# Designing an antibody Fv against a DinB-like domain protein

Target, a DinB-like domain-containing protein from Chloroflexota: MPTRDENLATVRRIRNDLTGLLEGMDYCLDWRDGENWCAREVLYHLVDTPEGGIGSVIAGVLDGTRDEITILPDANNMTPERMAADIDEVLAGPLTILQTAEDAIAAASDADFADKTAMAHLPHRDIHETRTAQAFIDGLERHWGEHLNQLRTIRETLGV

Starting Fv, numbered sequentially along its heavy (HC) and light (LC) chains: VH: QVQLVQSGAEVKKPGASVKVSCKASGYTFTSHDMQWVRQAPGQGLEWMGEIIPKFNIKEYTENFKDRVTMTRDTSTSTVYMELSSLRSEDTAVYYCARENAPPVFAYFLDVWGQGTLVTVSS VL: DIQMTQSPSSLSASVGDRVTITCGASENIKDFLNWYQQKPGKAPKLLIYGADNLHDGVPSRFSGSGSGTDFTLTISSLQPEDFATYYCQNFFYLPYTFGQGTKVEIK

Structure prediction before any mutation:
Amino acid sequence: MPTRDENLATVRRIRNDLTGLLEGMDYCLDWRDGENWCAREVLYHLVDTPEGGIGSVIAGVLDGTRDEITILPDANNMTPERMAADIDEVLAGPLTILQTAEDAIAAASDADFADKTAMAHLPHRDIHETRTAQAFIDGLERHWGEHLNQLRTIRETLGV
Amino acid sequence: QVQLVQSGAEVKKPGASVKVSCKASGYTFTSHDMQWVRQAPGQGLEWMGEIIPKFNIKEYTENFKDRVTMTRDTSTSTVYMELSSLRSEDTAVYYCARENAPPVFAYFLDVWGQGTLVTVSS
Amino acid sequence: DIQMTQSPSSLSASVGDRVTITCGASENIKDFLNWYQQKPGKAPKLLIYGADNLHDGVPSRFSGSGSGTDFTLTISSLQPEDFATYYCQNFFYLPYTFGQGTKVEIK
């Protein structure tokens, strides 16, 4: 079971990777490799998945205020406002989510990561399973890590 | 009841292409990702890539990215995998498999097609 | 890429034996590890997901354990229908690589 400090290191590493990958991408947010997502779409997907962002889920599970989470299917979330947002605006949501998670982890004890749980519901797939706070943190690492790799591929293709 | 039904066996010559279909039924086609896995005779399972039908997003392994194309047709609930520049070592059974997990909690491949034997020989 | 290494590559066992198969990941994959069973001429069948969760309809003699880099599939009392090849799969990061397989044969 990871310690509090190990979970903090995970979130901090994700933040550092995200900010590093977006350096110099101001004018490339909308470039796409065929039909794959552009960086803008990737970043707003992270904000919306799950609804309210994973940081608030982690915080609510750890502080005991949340014992259920419903994860709905993704929808098209590209509003005119999001399409017009600059890189600082596009990054603000993901960075806030990571800060919320970090603050919640910093306030927790090592025991909380195994002992705090919530029921995760995916009604469109009929999945209803109890998950530990650690499972939500691991999910953040897995899900965001895959999308960071997607951003890495975009960056490499563009040569930035 | 969830099913993935694949197209029939193919015999190809080296340098040709093959396109394998995978028709989904019994669930909302765009609600799950689809993966492709192959197995050469007497060998283990090799992950090739995935397609996310809702968004038409594809990811391929490095070994296949220059030769594989995955597509989908949402009107027929069908995924396609096309492999070009075939070699004898591409002789294998090709499987489609449904991923059952949300983006945050990717879980497993719960439903597999029956497999499509592709034989590459002179 | 995350490499998955199974041990042993094959084993011979008798009905009623306890069988243990291991899977090692080249990096920490938490509990994002699945186990599949495959019989000759058939598609793989899911047994265990998330390292230790038994898939619906799978007999309780199958169990999984481990986290991080070291995982184990256990069959508590081998049955005639369990003679098959078993695969682990990384599901943490793309590519979702498989172990090379472990063939369980009748002794």
């Amino acid at each position: 079971m990871p310690t509090r400090d190990e979970n903090l290191a995970t979130v901090r590493r994700i933040r550092n990777d995200l900010t590093g990958l977006l350096e110099g991408m101001d004018y490339c947010l909308d470039w796409r490799d065929g039909e794959n997502w552009c960086a803008r779409e990737v970043l707003y997907h992270l904000v919306d998945t799950p609804e309210g962002g994973i940081g608030s889920v982690i915080a609510g599970v750890l502080d005991g205020t949340r014992d259920e989470i419903t994860i709905l299917p993704d929808a098209n979330n590209m509003t005119p406002e999001r399409m017009a947002a600059d890189i600082d605006e596009v990054l603000a949501g993901p960075l806030t989510i990571l800060q919320t998670a970090e603050d919640a982890i910093a306030a927790a004890s090592d025991a909380d990561f195994a002992d705090k749980t919530a029921m995760a519901h995916l009604p469109h797939r009929d999945i209803h399973e109890t998950r530990t706070a650690q499972a939500f943190i691991d999910g953040l690492e897995r899900h965001w890590g895959e999308h960071l790799n997607q951003l890495r591929t975009i960056r490499e293709t563009l040569g930035v | 009841q969830v099913q993935l039904v694949q197209s029939g066996a193919e015999v190809k010559k080296p340098g040709a292409s093959v396109k394998v279909s995978c028709k989904a039924s019994g669930y909302t086609f765009t609600s799950h990702d689809m993966q492709w896995v192959r197995q050469a005779p007497g060998q283990g399972l090799e992950w090739m890539g995935e397609i996310i039908p809702k968004f038409n997003i594809k990811e391929y392994t490095e070994n296949f990215k220059d030769r594989v194309t995955m597509t989908r047709d949402t009107s027929t609930s069908t995924v396609y995998m096309e492999l070009s520049s075939l070699r004898s070592e591409d002789t294998a059974v090709y499987y489609c498999a449904r991923e059952n997990a949300p983006p945050v909690f990717a879980y497993f491949l719960d439903v597999w097609g029956q497999g499509t034997l592709v034989t590459v020989s002179s | 890429d995350i490499q998955m290494t199974q041990s042993p590559s094959s084993l011979s066992a008798s009905v009623g034996d306890r069988v243990t198969i291991t899977c090692g990941a080249s990096e920490n994959i938490k509990d994002f590890l699945n186990w599949y069973q495959q019989k000759p001429g058939k598609a793989p069948k899911l047994l265990i997901y998330g390292a230790d969760n038994l898939h619906d309809g799978v007999p309780s003699r199958f169990s999984g354990s481990g986290s991080g880099t070291d995982f184990t599939l256990t069959i508590s009392s081998l049955q005639p229908e369990d003679f098959a090849t078993y695969y682990c799969q990384n599901f943490f990061y793309l590519p979702y690589t498989f172990g090379q397989g472990t063939k369980v044969e009748i002794k």

All structures and binding effects here are computational predictions, not experimental measurements.

## The HC CDR3 loop and its neighbors

Problem 1. In the starting design, the first incumbent, HC His32 rests against target Arg125, and HC Phe105 against target Ile71 and Phe136. Would HC His32Tyr + HC Phe105Leu strengthen the predicted grip?

Solution. No, it weakens it. Tyr32 still meets Arg125 and Leu105 adds target Leu122 and Arg131, but LC Phe92 and Tyr93 lose hydrogen bonds. Leucine may fill the site less well than a ring, though neither substitution is isolated.

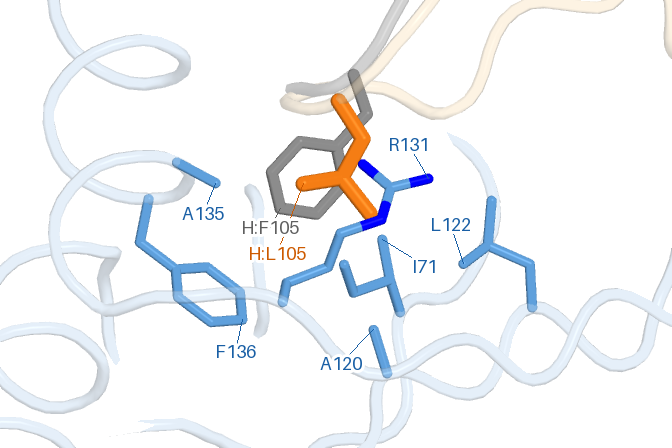
HC Phe105Leu near target Ile71, Leu122, Arg131 and Phe136, with the old side chain gray, the new one orange and target residues blue. In every panel, a dashed line is a polar contact in that particular model; some don't hold up in repeat predictions, and the text doesn't count them.

Problem 2. HC Pro103 touches target His143, and HC Val104 touches target Gly139. Any predicted binding penalty from HC Pro103Phe + HC Val104Phe?

Solution. Yes, a large one. Phe103 adds target Thr49 and Ile71, and Phe104 adds Pro50, Ile54 and Ile71, while LC Tyr93 loses part of its hold. The loop may be unable to seat both rings in this setting.

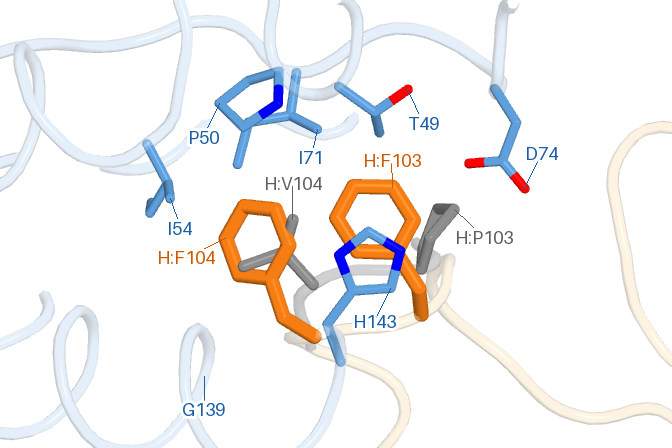
HC Pro103Phe + HC Val104Phe near target Thr49, Pro50, Ile54, Ile71 and His143.

Problem 3. HC Pro102 lies against target Leu122, and HC Val104 against Gly139. State how HC Pro102Ile + HC Val104Phe alters the modelled interaction.

Solution. It is enhanced, and this variant becomes the incumbent. The pose shifts: Ile102 adds target Ile127, and Phe104 spreads over target Thr49, Pro50, Ile54, Ile71, Gly139 and His143. The pair probably buries more nonpolar surface, and losing this proline may help the loop settle.

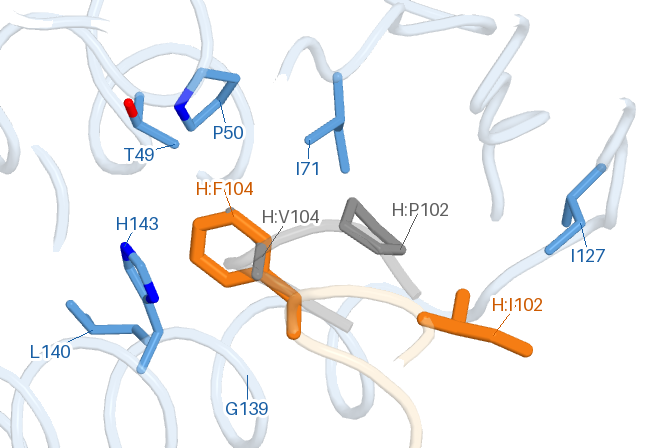
HC Pro102Ile + HC Val104Phe near target Thr49, Pro50, Ile71, Ile127 and His143.

## Around target Trp37 and Arg142

Problem 4. HC Phe55 touches target Trp37 and Gln150, with a backbone hydrogen bond to Asn36. LC Phe32 lies against target Arg142. Is HC Phe55Met + LC Phe32Asp predicted to strengthen or weaken binding?

Solution. To weaken it greatly. Met55 keeps only Trp37, while Asp32 forms a salt bridge with Arg142. That bridge may not repay the loss of aromatic surface, especially with acidic target Asp138 nearby.

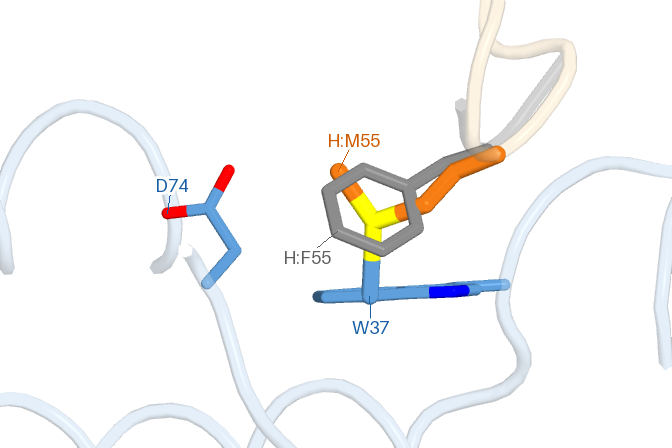
HC Phe55Met near target Trp37 and Asp74, with the old binder laid onto the new pose.

## The nonpolar surface around target Ile71

Problem 5. HC Phe105 nestles among target Ile71, Ala120, Arg131, Ala135 and Phe136. Would HC Phe105Tyr tighten the predicted grip?

Solution. No, it loosens it sharply. Tyr105 loses Ile71 and Ala120, and HC Phe104 also leaves Ile71. This largely nonpolar pocket seems to have neither room nor a partner for the hydroxyl.

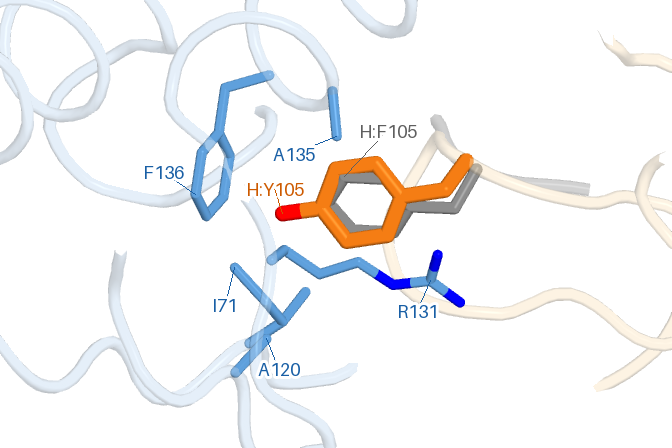
HC Phe105Tyr near target Ile71, Ala120, Arg131, Ala135 and Phe136.

Problem 6. HC Phe105 occupies that pocket, and HC Tyr107 leans on target Arg142. Any computed binding penalty from HC Phe105Leu + HC Tyr107Trp?

Solution. Yes, a heavy one. Trp107 keeps Arg142, but Leu105 misses Ile71 and Ala120, and HC Phe104 slips off Ile71. An underfilled pocket would fit this and the first trial, though tryptophan's bulk may contribute.

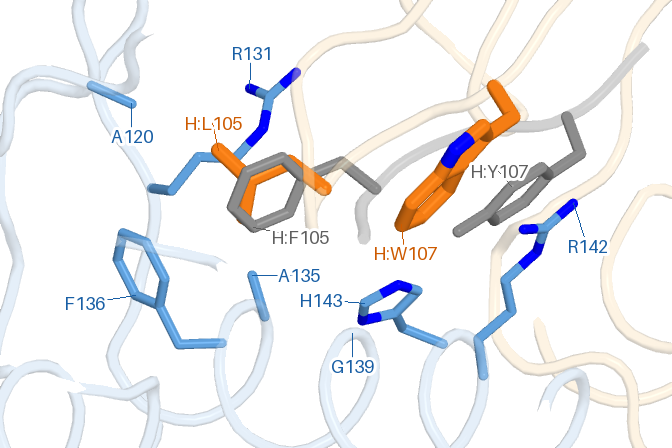
HC Phe105Leu + HC Tyr107Trp near target Arg131, Ala135, Phe136 and Arg142.

Problem 7. HC Phe104 covers target Thr49, Pro50, Ile54, Ile71, Gly139 and His143. LC Lys30 touches target Asp138 and forms a salt bridge with Glu141. State how HC Phe104Leu + LC Lys30Gln alters the predicted interaction.

Solution. It is greatly diminished. Leu104 reaches only Gly139 and His143, and neutral Gln30 keeps Asp138 but loses the bridge. Both lost packing and lost charge pairing are plausible causes.

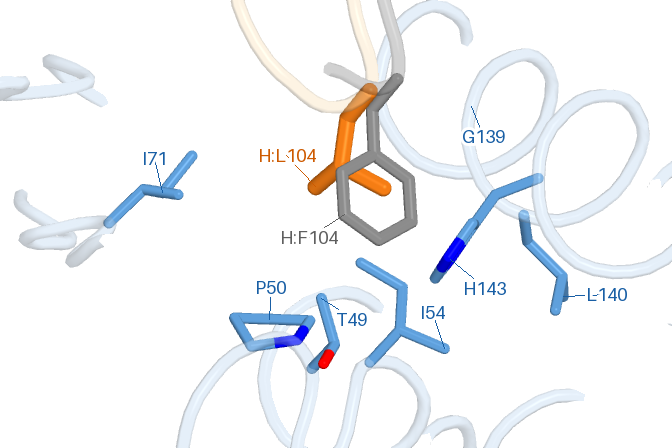
HC Phe104Leu near target Thr49, Pro50, Ile54, Ile71, Gly139 and His143.

Problem 8. HC Ile102 touches target Leu122 and Ile127, while HC Phe105 sits in the pocket by Phe136. Is HC Ile102Trp + HC Phe105Gln predicted to strengthen or weaken binding?

Solution. To weaken it severely. The pose shifts and Trp102 adds target Ala120, but Gln105 retains only Arg131, to which it hydrogen-bonds. A polar amide probably cannot replace the buried ring, so tryptophan's own effect remains unclear.

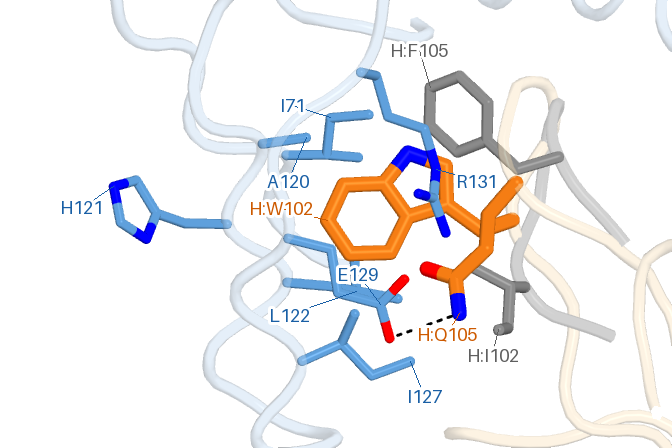
HC Ile102Trp + HC Phe105Gln near target Ile71, Ala120, Leu122, Ile127 and Arg131.

## The Trp37 loop and the Arg142 helix

Problem 9. HC Phe55 contacts target Asn36, Trp37 and Gln150. Would HC Phe55Tyr strengthen the modelled grip?

Solution. No, it stays roughly where it was, and the incumbent remains. Tyr55 keeps only Trp37, as Met55 did. The other contacts therefore seem dispensable, suggesting that the fourth trial suffered from losing a ring here, from LC Phe32Asp, or both.

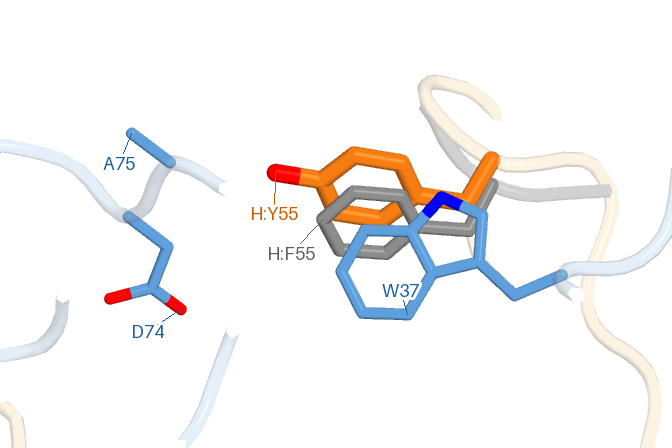
HC Phe55Tyr near target Trp37, Asp74 and Ala75, with the old binder laid onto the new pose.

Problem 10. HC Asn56 hydrogen-bonds to target Asp33 and, through its backbone, to Asn36. LC Phe92 covers target Glu141 and Arg142. Any predicted binding penalty from HC Asn56Tyr + LC Phe92Asp?

Solution. Yes, a large one. Tyr56 keeps only the backbone bond. Asp92 trades its packing for a backbone bond to Arg142, and LC Tyr93 loses a hydrogen bond to Glu141. A carboxylate beside Glu141 is probably unwelcome, though either substitution could be responsible.

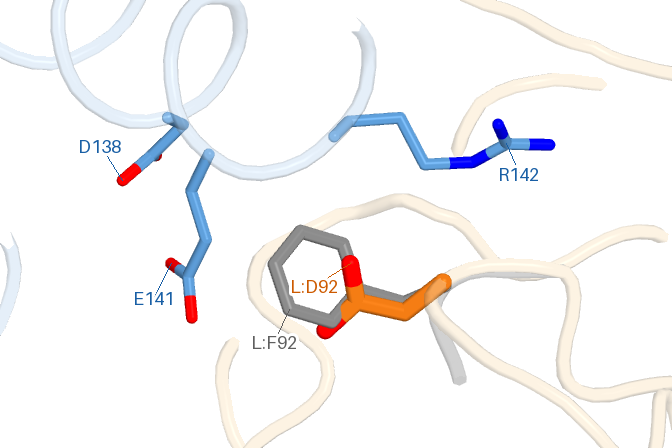
LC Phe92Asp near target Asp138, Glu141 and Arg142.

Problem 11. HC Asp33 sits near the like-charged target Glu146. State how HC Asp33Asn alters the computed interaction.

Solution. It is essentially unaltered, so the incumbent stays. Asn33 removes the charge but makes no lasting target contact. The repulsion was presumably mild.

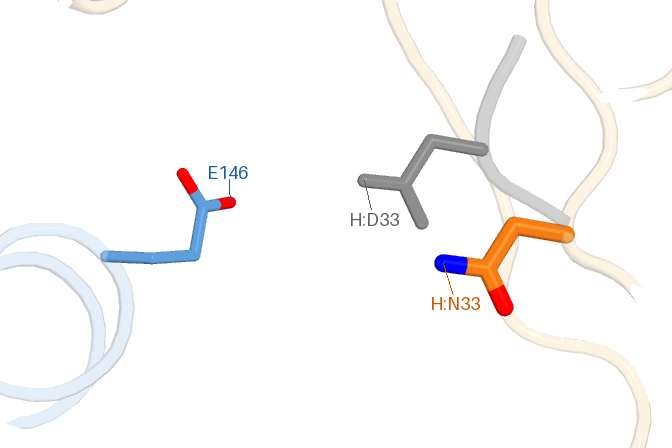
HC Asp33Asn near target Glu146.

## The HC loops and the target's arginines

Problem 12. HC His32 only grazes target Arg125, and HC Pro103 now touches target Leu122. Is HC His32Tyr + HC Pro103Phe predicted to strengthen or weaken binding?

Solution. To strengthen it, making this the incumbent. Tyr32 settles against Arg125, Phe103 reaches target Thr49, Ile71 and His143, and LC Tyr96 gains a hydrogen bond to target Glu146. Both substitutions appeared earlier in losing pairs, so context matters. Perhaps Ile102, in place of proline, lets the loop seat Phe103 beside Phe104.

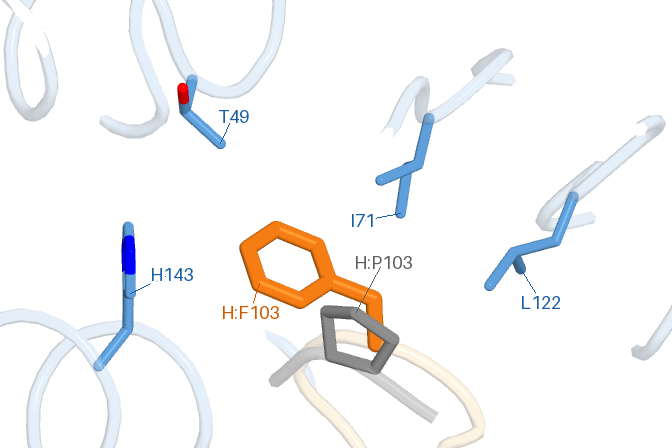
HC Pro103Phe near target Thr49, Ile71, Leu122 and His143.

Problem 13. HC Ala101 brushes target Arg125, and LC Phe32 rests against Arg142. Would HC Ala101Gln + LC Phe32Trp strengthen the predicted grip?

Solution. No, it weakens it greatly. Both new residues keep the old contacts, while HC Lys58 loses its backbone bond to target Asn36. The contacts do little to explain so large a drop, though crowding is possible.

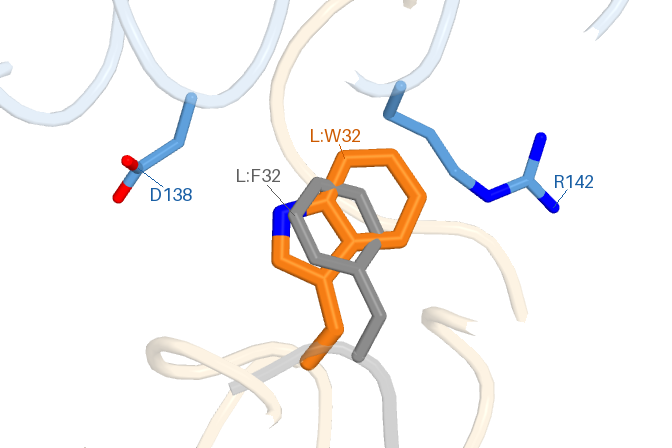
LC Phe32Trp near target Asp138 and Arg142.

Problem 14. HC Tyr107 lies against target Arg142. Any modelled binding penalty from HC Tyr107Phe?

Solution. Yes, a clear one. Phe107 still meets Arg142, and contacts elsewhere are both gained and lost. Since only the hydroxyl is removed, it probably serves a purpose in these polar surroundings, although the contacts do not show how.

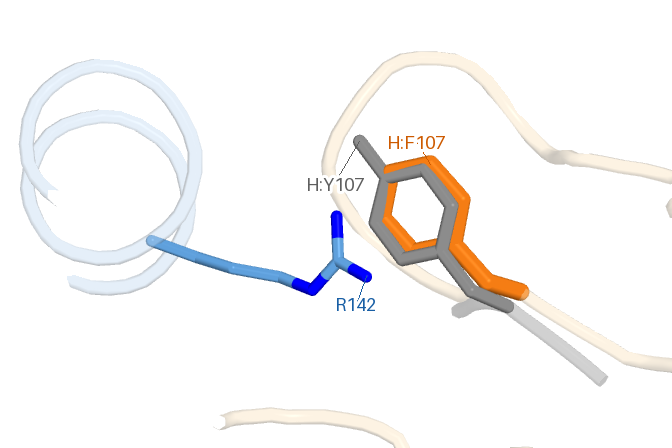
HC Tyr107Phe near target Arg142.

## The edges of the interface

Problem 15. LC Asn53 has no stable contact with the target. State how LC Asn53Arg alters the predicted interaction.

Solution. It is enhanced, and the variant becomes the incumbent. Arg53 forms a salt bridge with target Glu129, and LC Tyr93 gains contact with Glu146. The long, positive side chain apparently earns more from the bridge than it pays for approaching target Arg131.

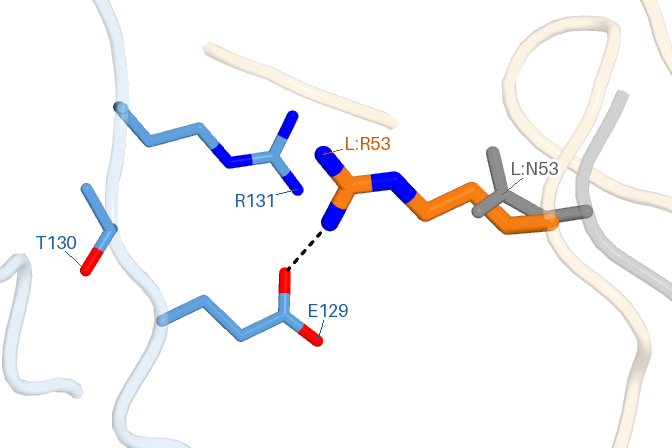
LC Asn53Arg near target Glu129, Thr130 and Arg131.

Problem 16. HC Ser31 hydrogen-bonds through its backbone to target Arg125. Is HC Ser31Asp predicted to strengthen or weaken binding?

Solution. Neither; predicted binding stays about the same, and the incumbent stands. Asp31 keeps the bond without forming a salt bridge, while HC Phe103 moves toward target Leu122 and His124. A backbone contact probably depends little on the side chain.

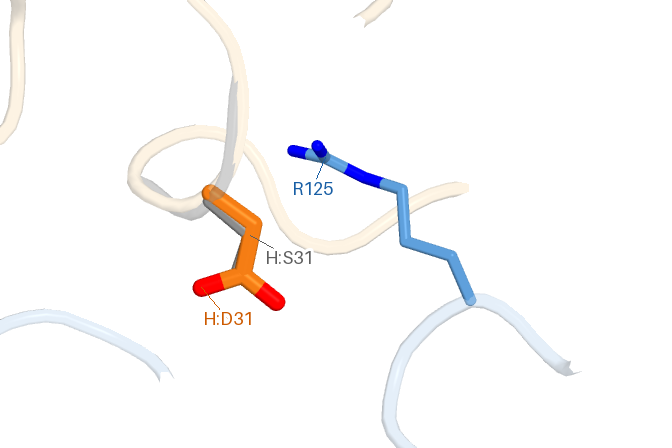
HC Ser31Asp near target Arg125.

## The Phe136 pocket and target Glu146

Problem 17. HC Phe105 fills the pocket between target Ile71 and Phe136. LC Tyr96 hydrogen-bonds to target Arg142 and Glu146. Would HC Phe105Tyr + LC Tyr96Arg strengthen the predicted grip?

Solution. No, it weakens it sharply. Tyr105 loses Ile71 and Ala135. Arg96 forms a salt bridge with Glu146 but brings positive charge near Arg142. Tyr105 was costly alone and could account for the drop, leaving arginine's share uncertain.

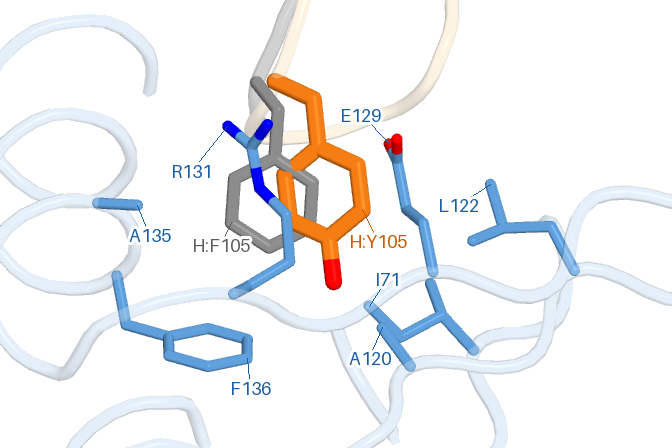
HC Phe105Tyr near target Ile71, Ala120, Arg131, Ala135 and Phe136.

## The whole interface

The best design carries HC His32Tyr + HC Pro102Ile + HC Pro103Phe + HC Val104Phe + LC Asn53Arg. It is predicted to bind far better than the start, with a confidently modelled interface.

Final sequence: VH: QVQLVQSGAEVKKPGASVKVSCKASGYTFTSYDMQWVRQAPGQGLEWMGEIIPKFNIKEYTENFKDRVTMTRDTSTSTVYMELSSLRSEDTAVYYCARENAIFFFAYFLDVWGQGTLVTVSS VL: DIQMTQSPSSLSASVGDRVTITCGASENIKDFLNWYQQKPGKAPKLLIYGADRLHDGVPSRFSGSGSGTDFTLTISSLQPEDFATYYCQNFFYLPYTFGQGTKVEIK

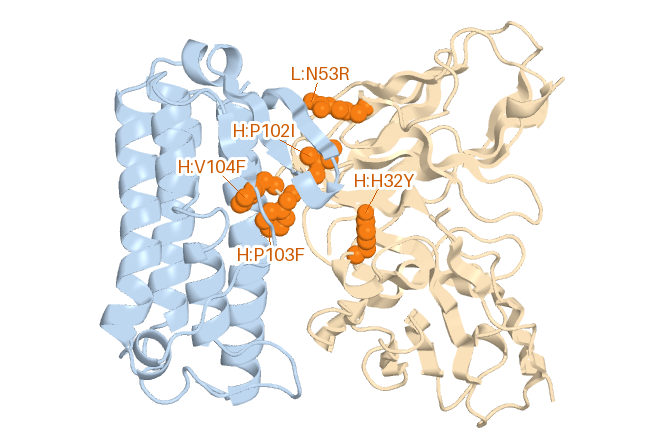
The final complex, target pale blue and binder pale orange, with side chains that differ from the start as orange spheres.

The predictions favor a hydrophobic HC CDR3 tip: Ile102 against target Leu122 and Ile127, Phe103 and Phe104 over the surface around target Thr49 and His143, and Phe105 between target Ile71 and Phe136. Every variant replacing Phe105 fares worse, even with tyrosine alone. Phe103 and Phe104 improve the design only in combinations that include Ile102.

Around target Arg142, the models favor keeping HC Tyr107 with its hydroxyl, along with LC Phe32, Phe92 and Tyr96, although the evidence for these LC residues comes from paired substitutions. HC Tyr32 covers target Arg125, and either phenylalanine or tyrosine at HC 55 suits target Trp37. At the edges, positive side chains meet the target's acids: LC Arg53 with Glu129 and, less directly tested, LC Lys30 with Glu141.

The predictions argue against polar or smaller side chains in the Phe136 pocket, extra bulk near Arg142, and trading an aromatic ring for a charge on that helix, even when a salt bridge results.